# Minibinder mutations against bacterial single-stranded DNA-binding protein

Target, bacterial single-stranded DNA-binding protein: MAASLNKVTLIGNLGQDPEIRTFESGATLARFTLATNETYKNKSGELVKRTEWHNITMWRGLAEVAEKYLKKGNRVYVEGKIRSRTYEDNDKIMRKVYEIDVNDMIMLSGPNDSSGQGGQSQSSGGNSSSQYDQAPPSQNQAQDNSAEMDDDLPF

Starting minibinder: MSSKEKFIKEIENKGNQKKAAELMLKLAKERGLLDAYGDEGEEALKVYVKKGEPKNFKQLVDDFDFFVDENDLEEIRKEVLKVFQ

Structure prediction before any mutation:
């Protein structure tokens, strides 16, 4: 039965700090929303912005990373699978909620985007996720931390 | 006193916390209320029913609040109370 694929990939920004729960079993769960934005011109030539909110779930090691490193506004790449559940609302209407059960995440925000920070985040900007995200063109990262100290991107 | 707190108190007074936990988990699974969490949701809650007596029934009920929407929680709790009458 290998004929099915359930895969979602998203790049977006967190809508809130992750909500973290550690259960008596020891398992850790992180939940947050992720905003994806689209800008296009409509038939009248006007710019329209659409925001889609996604419910993100991470378990165990990924949840611990989210607890330690993710904040509202941070930018991430996630991939996982979409899952749904139903519930009955007060009017006896069945509702369906979708959540993305994440298998892998790449942090895309560096500590940084605001130039108002004064440039004292040199060690983080030098070898954190932002360099890994910028380096698909085989750029060698033999640099010290001067190249990334003034990155404007938000953390 | 909230309906959750009333539920917890009634089950604790009856002394049937493990059976109540088992039934809550069974009902949540049957109704698909944990489906968005895959197997991890059930596994996180199973500790309350597989390792003997729940250490803290209030904690189990609080953990369910994290997974299950309030209206479904109220229905599950009503069904659990019926079984213990």
């Amino acid at each position: 039965m290998a004929a099915s694929l359930n895969k979602v990939t998203l790049i977006g920004n967190l809508g809130q700090d992750p909500e973290i729960r550690t259960f008596e079993s020891g398992a850790t769960l992180a939940r947050f929303t992720l905003a994806t934005n689209e800008t296009y011109k409509n038939k009248s030539g006007e710019l329209v912005k659409r925001t889609e909110w996604h419910n993100i779930t991470m378990w165990r090691g990924l949840a611990e990373v989210a607890e330690k490193y993710l904040k509202k506004g941070n930018r991430v790449y996630v991939e996982g699978k979409i899952r749904s559940r139903t519930y009955e609302d007060n009017d006896k209407i069945m509702r369906k909620v979708y959540e993305i059960d994440v298998n892998d995440m790449i942090m895309l925000s560096g500590p940084n985007d605001s130039s108002g920070q004064g440039g004292q985040s040199q060690s983080s900007g030098g070898n954190s996720s932002s360099q890994y995200d910028q380096a698909p063109p085989s750029q060698n990262q033999a640099q010290d931390n001067s190249a990334e100290m003034d990155d404007d991107l938000p953390f | 006193m909230s309906s959750k707190e009333k539920f917890i108190k009634e089950i604790e007074n009856k002394g049937n916390q493990k059976k109540a936990a088992e039934l809550m988990l069974k009902l949540a699974k049957e109704r698909g209320l944990l489906d968005a969490y895959g197997d991890e949701g059930e596994e996180a809650l199973k500790v309350y029913v597989k390792k003997g007596e729940p250490k803290n029934f209030k904690q189990l009920v609080d953990d369910f609040d994290f997974f299950v929407d309030e209206n479904d929680l109220e229905e599950i709790r009503k069904e659990v109370l019926k079984v213990f009458q």

Every structure and binding outcome here is a computed prediction, and none comes from measurement.

## A44V and F67L

Binder residues Ala44 (helix 3) and Phe67 (helix 4) both rest against the target's Phe23 and Trp59. Mutating them together enhances predicted binding, and this candidate becomes the parent sequence, the basis for further mutations. Val44 keeps both partners, Leu67 keeps only Phe23, and binder Asp62 loses a backbone hydrogen bond to target Arg21. Enlarging one hydrophobic side chain while trimming the other may fit this aromatic patch better.

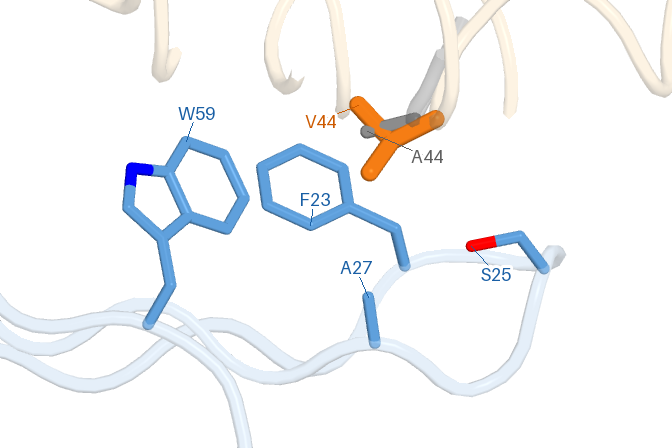
A44V near target Phe23 and Trp59, with the old side chain gray, the new one orange and target residues blue. The close-ups each come from a single predicted structure, whose polar contacts are dashed; the description keeps to bonds found in a majority of the models.

## Y37A, G38E and D72L

Binder Tyr37 hydrogen-bonds to target Arg31 and lies against Trp59, Gly38 grazes target Arg83, and Asp72 meets target Tyr87. The combination is likely very detrimental to binding, and the candidate cannot be placed reliably on the target. Alanine removes tyrosine's ring and hydroxyl, a plausible cost, though either accompanying mutation could also be responsible.

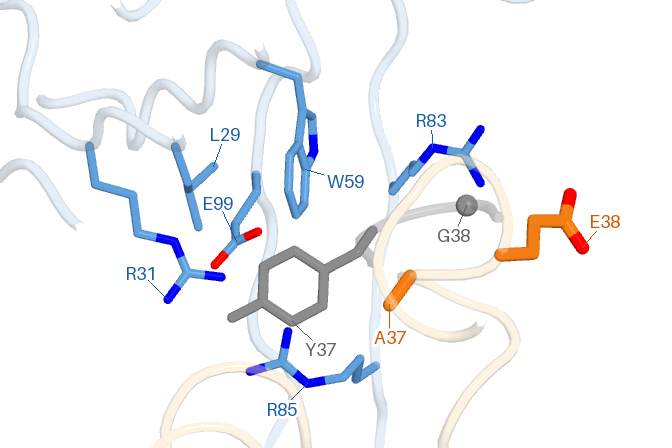
Y37A and G38E with target Arg31, Trp59 and Arg83.

## G38E, Q59R and F66E

Binder Gly38 and Gln59 only brush the target, whereas Phe66 covers target Glu19, Ile20, Arg21, Leu29 and Arg31, with a backbone hydrogen bond to the last. This candidate's predicted binding falls far below that of the parent sequence, and no dependable arrangement emerges. A carboxylate probably suits the site poorly, with the target's nonpolar Leu29 and acidic Glu19 nearby.

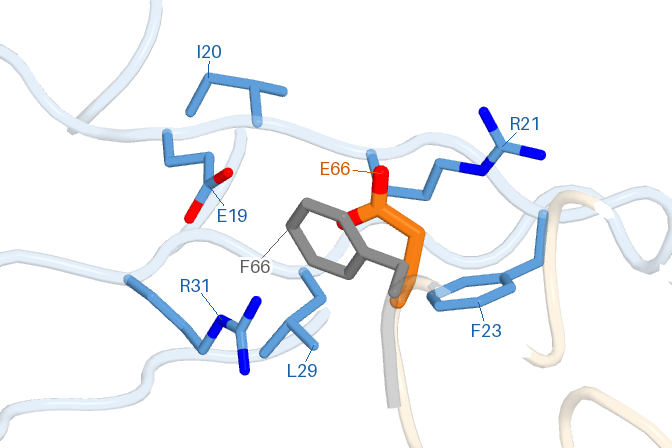
F66E overlaid on the parent's pose, with target Glu19, Arg21, Leu29 and Arg31.

## Y48K, D63W and L67T

Binder Tyr48 leans on target Glu24, Asp63 forms a salt bridge with target Arg21, and both Asp63 and Leu67 touch target Phe23. The mutations leave the binder's predicted hold much looser, and its position is uncertain. Tryptophan cannot replace the charge pair and threonine offers less nonpolar surface, so several losses may add up.

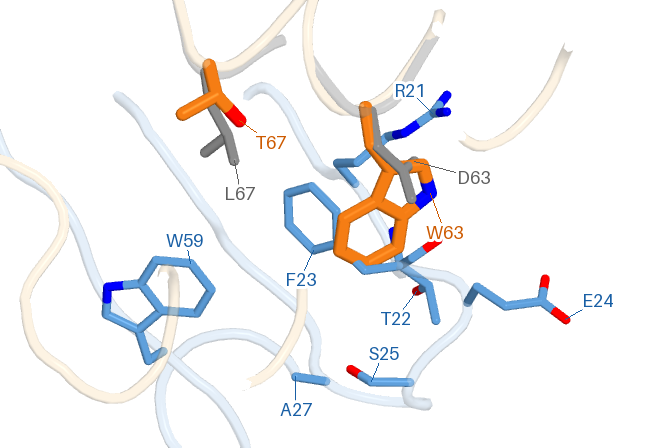
D63W and L67T overlaid on the parent's pose, with target Arg21 and Phe23.

## G41A and N71E

Binder Gly41 skims target Trp59, while Asn71 hydrogen-bonds to the target's Asn90 and the backbone of Glu88 and Asp89. Predicted binding resembles that of the parent sequence, which is retained. Ala41 still skims Trp59, Glu71 loses the hydrogen bonds, and binder Val44 and Asp69 part from target Trp59 and Tyr87, respectively. Binder Glu75 also no longer sits near target Glu88, and relief of that repulsion may offset the losses.

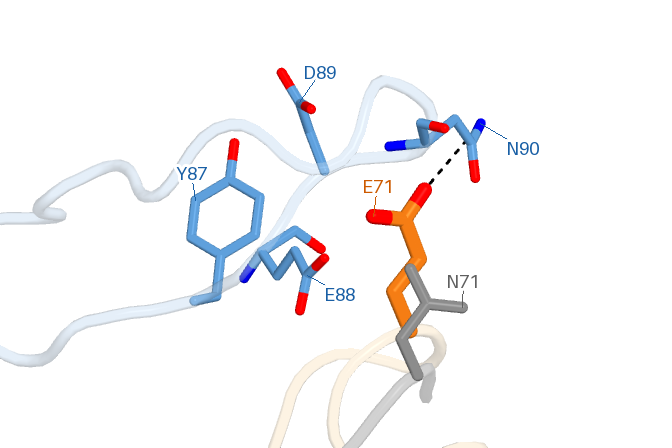
N71E beside target Glu88, Asp89 and Asn90.

## V44M, V47A and D72N

Binder Val44 sits on target Phe23 and Trp59, Val47 on target Glu24, and Asp72 on target Tyr87. The model estimates that these mutations greatly diminish binding, and it finds no trustworthy placement. Methionine may crowd the aromatic patch, while alanine gives up packing surface and asparagine removes a charge.

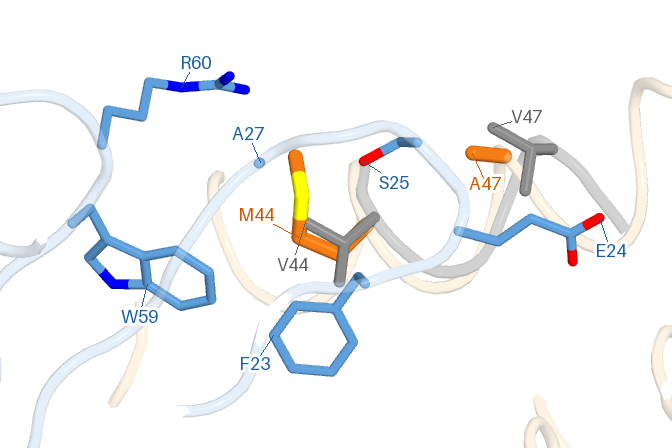
V44M and V47A with target Phe23, Glu24 and Trp59.

## G32W and V44Y

Here large aromatics replace binder Gly32, a loop residue grazing target Arg85, and Val44, which contacts target Phe23 and Trp59. Predicted binding is sharply diminished, and the new contacts cannot be read reliably. Together with the V44M candidate, this suggests limited room at position 44, although losing a flexible glycine could also matter.

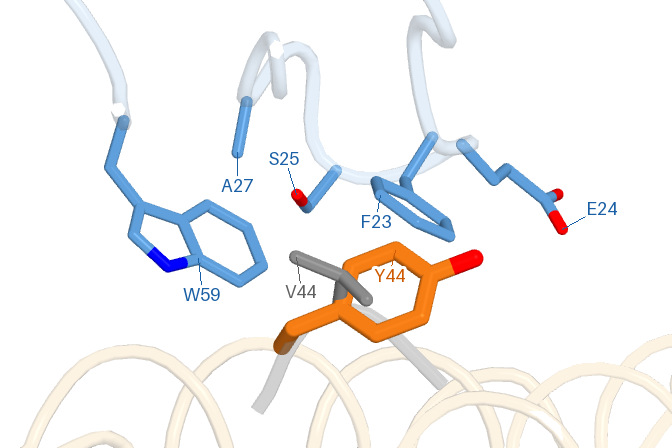
V44Y near target Phe23 and Trp59.

## K46E, N56M and D69G

Binder Lys46 and Asn56 have no consistent target contact, while Asp69 pairs with target Arg85 and touches Tyr87. The mutations are likely beneficial for binding, and all three enter the parent sequence. Met56 now reaches target Glu24, whereas Glu46 and Gly69 make no lasting contact. Binder Tyr37 gains target Leu29, and Asp62 regains its bond to target Arg21. Added packing and a more flexible loop may outweigh the lost salt bridge.

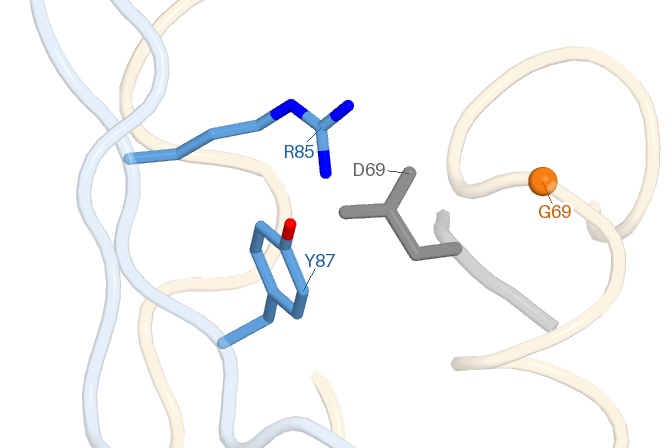
D69G beside target Arg85 and Tyr87.

## R31M, D63E and F66A

The binder's own Arg31 lightly touches target Thr86, Asp63 pairs with target Arg21, and Phe66 covers the patch around target Leu29. The candidate is predicted to underperform the parent sequence by a wide margin, with no settled binding geometry. Glutamate preserves the charge at 63, so its extra length or the missing ring at 66 may be to blame.

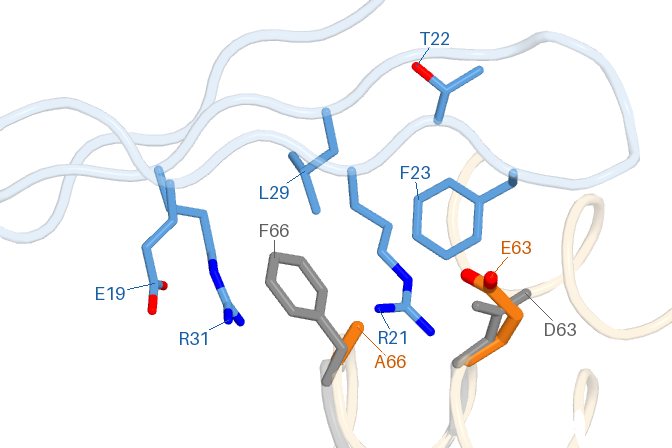
F66A and D63E overlaid on the parent's pose, with target Arg21, Phe23 and Leu29.

## Y48R, D63Q and F66L

Binder Tyr48 contacts target Glu24, while Asp63 and Phe66 both engage target Arg21 and its neighbours. These mutations leave the modelled hold far looser, without a credible placement. Glutamine cannot form the salt bridge, and leucine may be too small to stand in for the flat ring, but neither effect is separated from Y48R.

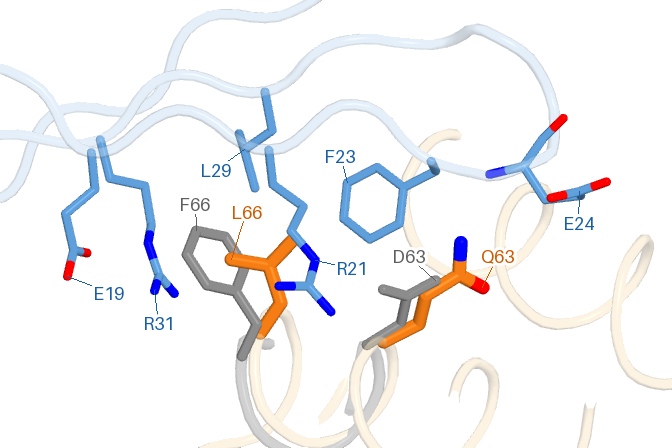
F66L and D63Q overlaid on the parent's pose, with target Arg21, Phe23 and Leu29.

## R31P and L67F

Binder Arg31, in helix 2, brushes target Thr86, and Leu67 rests on target Phe23. Predicted binding trails that of the parent sequence. Yet Pro31 gains a backbone hydrogen bond to Thr86, and the restored Phe67 reaches target Phe23, Leu29 and Trp59. The contacts do not explain the decline, though proline may strain its helix.

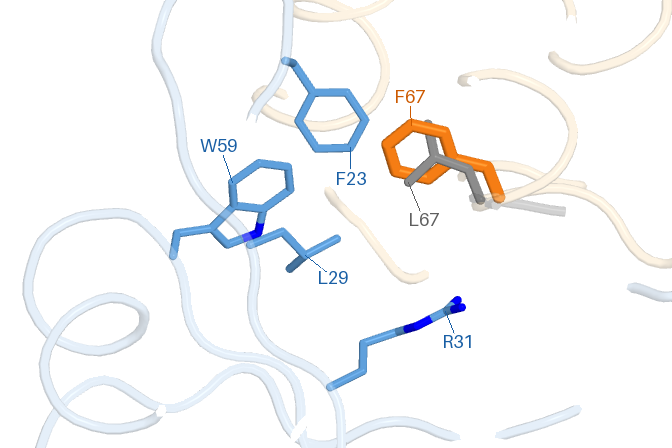
L67F with target Phe23, Leu29 and Trp59.

## G38E and D72Q

Binder Gly38 lies at the edge of target Arg83, and Asp72 lies against target Tyr87. The model estimates a large loss of binding. Gln72 keeps Tyr87, and Glu38 forms salt bridges with target Lys81 and Arg83 but approaches the like-charged Asp101. Binder Gly32 and Ala36 lose their backbone hydrogen bonds to target Thr86 and Ser84, suggesting a loop disturbance that the new charge pairs cannot repay.

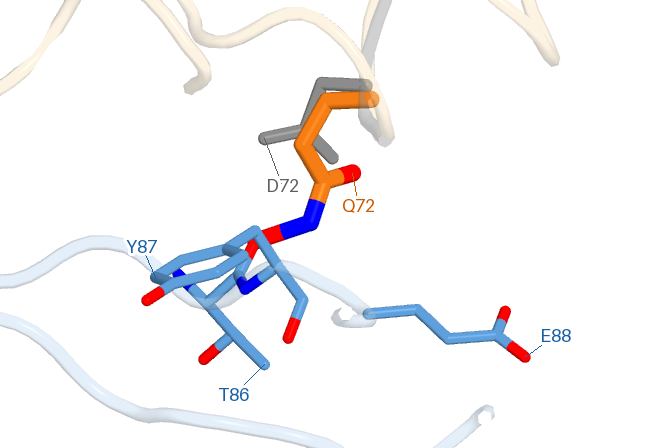
D72Q near target Tyr87, with the old binder overlaid on the new pose.

## E40V, L67F and D72Y

Binder Glu40 lies on target Trp59 and pairs with Arg60, Leu67 touches target Phe23, and Asp72 touches target Tyr87. In the prediction, this candidate greatly underperforms the parent sequence. The binder shifts: Val40 meets Trp59 and Arg60 without a salt bridge, Phe67 moves to Trp59, and Tyr72 has no stable partner. The backbone bonds to target Ser84 and Thr86 also disappear. The two acidic residues may help keep the binder aligned.

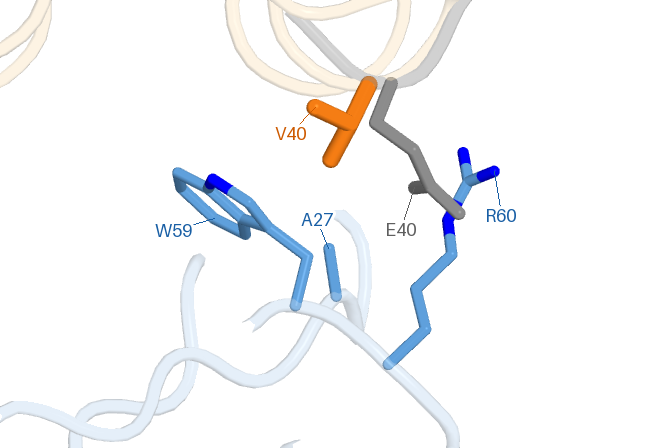
E40V near target Trp59 and Arg60, with the old binder overlaid on the new pose.

## Q59G and D62F

Binder Gln59 just reaches target Arg21, to which Asp62 makes a backbone hydrogen bond. The pair of mutations leaves the predicted hold much weaker and the binder's placement unresolved. Glycine may destabilize helix 4, and phenylalanine removes a negative charge near the arginine.

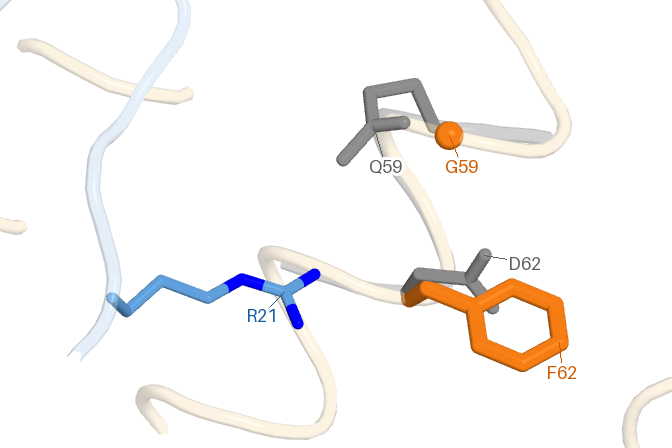
D62F and Q59G overlaid on the parent's pose, with target Arg21.

## R31L, Y48N and V68I

Binder Arg31 and Val68 graze target Thr86 and Arg85, respectively, while Tyr48 presses against target Glu24. Computed binding trails far behind that of the parent sequence. Leu31 and Ile68 keep their light contacts, but Asn48 scarcely reaches Glu24. Lost tyrosine packing is the most visible explanation, although it is not tested alone.

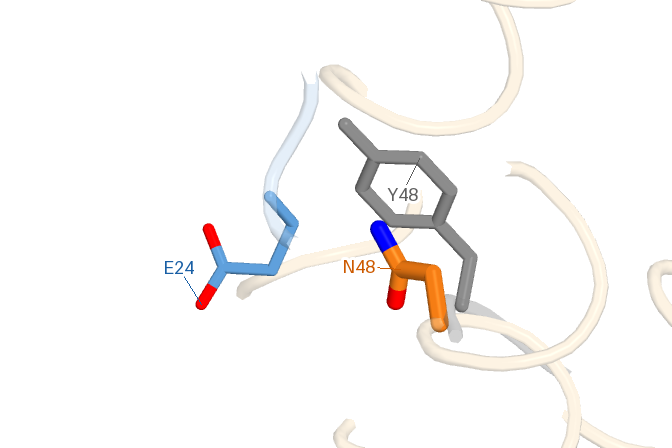
Y48N beside target Glu24.

## A36V, G41A and N71E

Binder Ala36 nestles against target Arg83, Ser84, Arg85 and Glu99, sharing a backbone hydrogen bond with Ser84. Binder Gly41 skims target Trp59, and Asn71 now has no regular partner. The model estimates that the mutations boost binding, and all three are carried forward.

Val36 keeps its packing with Ser84, Arg85 and Glu99, while Ala41 and Glu71 add no contacts. Binder Leu33 and Val68 gain backbone hydrogen bonds to target Arg85, as those to Ser84 and Thr86 and some nearby packing are lost. Because G41A and N71E are neutral on an earlier parent, valine resettling the loop is a plausible cause.

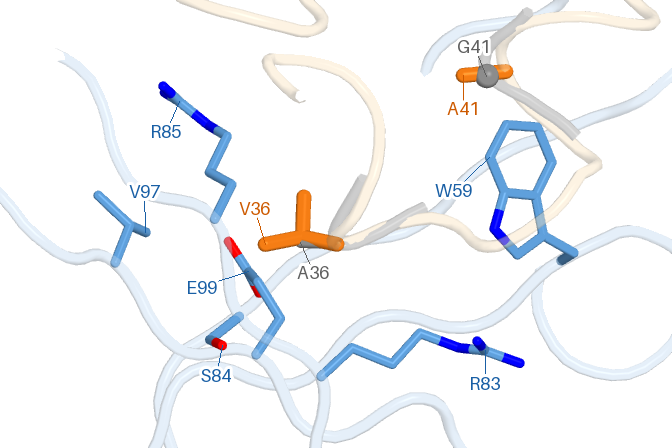
A36V and G41A with target Trp59, Ser84, Arg85 and Glu99.

## E30K and R77W

Here the mutations fall on binder Glu30 (helix 2) and Arg77 (helix 5), neither in sustained contact with the target. Predicted binding is enhanced, and both join the parent sequence. Lys30 and Trp77 likewise lack regular target partners, so contacts do not account for the gain. An indirect effect on the binder's fold is possible.

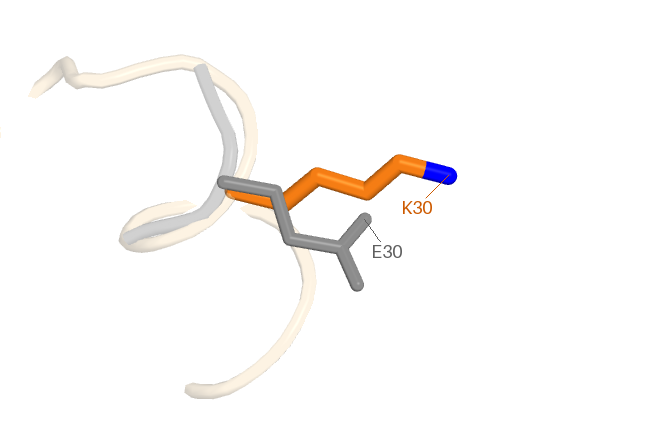
E30K, with no target residue close enough to draw.

## S3L, Q59K and L73A

Binder Ser3 and Leu73 make no persistent target contact, and Gln59 brushes target Glu24. The mutations are likely detrimental to binding relative to the parent sequence. Lys59 hydrogen-bonds to the backbone of target Thr22, and binder Lys51 gains contact with Glu24, neither of which explains the loss. Shortening Leu73 might weaken the binder's internal packing.

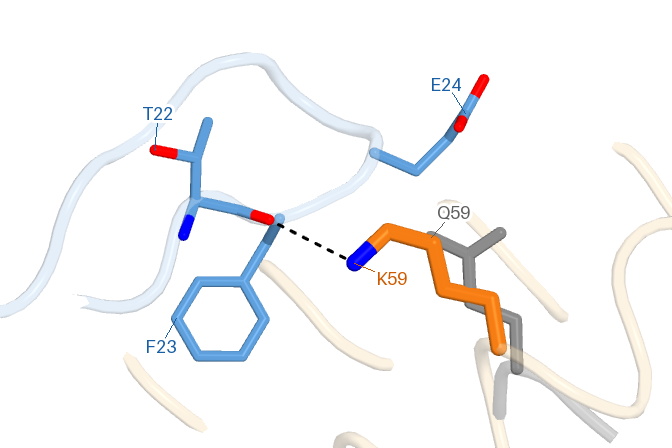
Q59K near target Thr22, Phe23 and Glu24.

## The resulting design and what the target favors

The best design carries E30K, A36V, G41A, A44V, K46E, N56M, F67L, D69G, N71E and R77W. It is predicted to bind far better than the start, with a confidently modelled interface.

Final sequence: MSSKEKFIKEIENKGNQKKAAELMLKLAKKRGLLDVYGDEAEEVLEVYVKKGEPKMFKQLVDDFDFLVGEEDLEEIWKEVLKVFQ

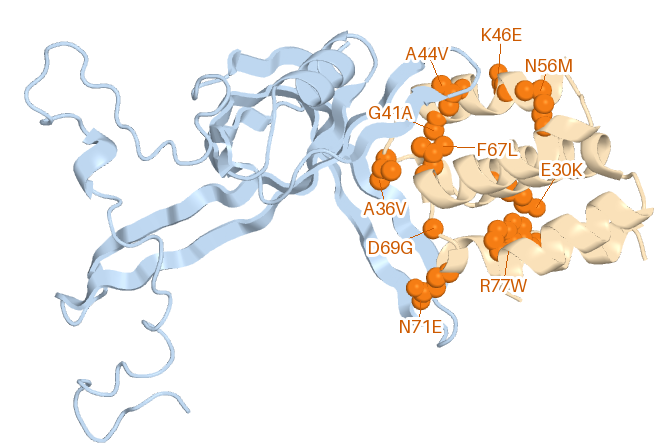
The final complex, with the target pale blue, the binder pale orange and side chains that differ from the start as orange spheres.

The predictions favor moderately sized hydrophobic residues, binder Val44 and Leu67, on the target's Phe23 and Trp59 patch. They favor aromatic rings at three binder positions: Phe66 across target Glu19, Arg21, Leu29 and Arg31, Tyr37 by target Arg31, Thr57 and Trp59, and Tyr48 on target Glu24. Binder Val47, Met56 and a salt-bridging Lys51 also surround Glu24.

Acidic binder residues match the target's arginines: Asp63 pairs with Arg21, Glu40 and Glu43 with Arg60, and Asp72 with Arg85. A compact binder Val36 and backbone hydrogen bonds further engage the target strand carrying Arg85.

The predictions disfavor candidates that put bulk at binder position 44 or glutamate at 38, remove the rings at 37, 48 or 66, or replace the acids at 40, 62, 63 or 72. These preferences are inferred from grouped mutations. Extra contacts alone do not ensure better predicted binding, and the favored designs keep these rings and acids in place while adjusting the residues around them.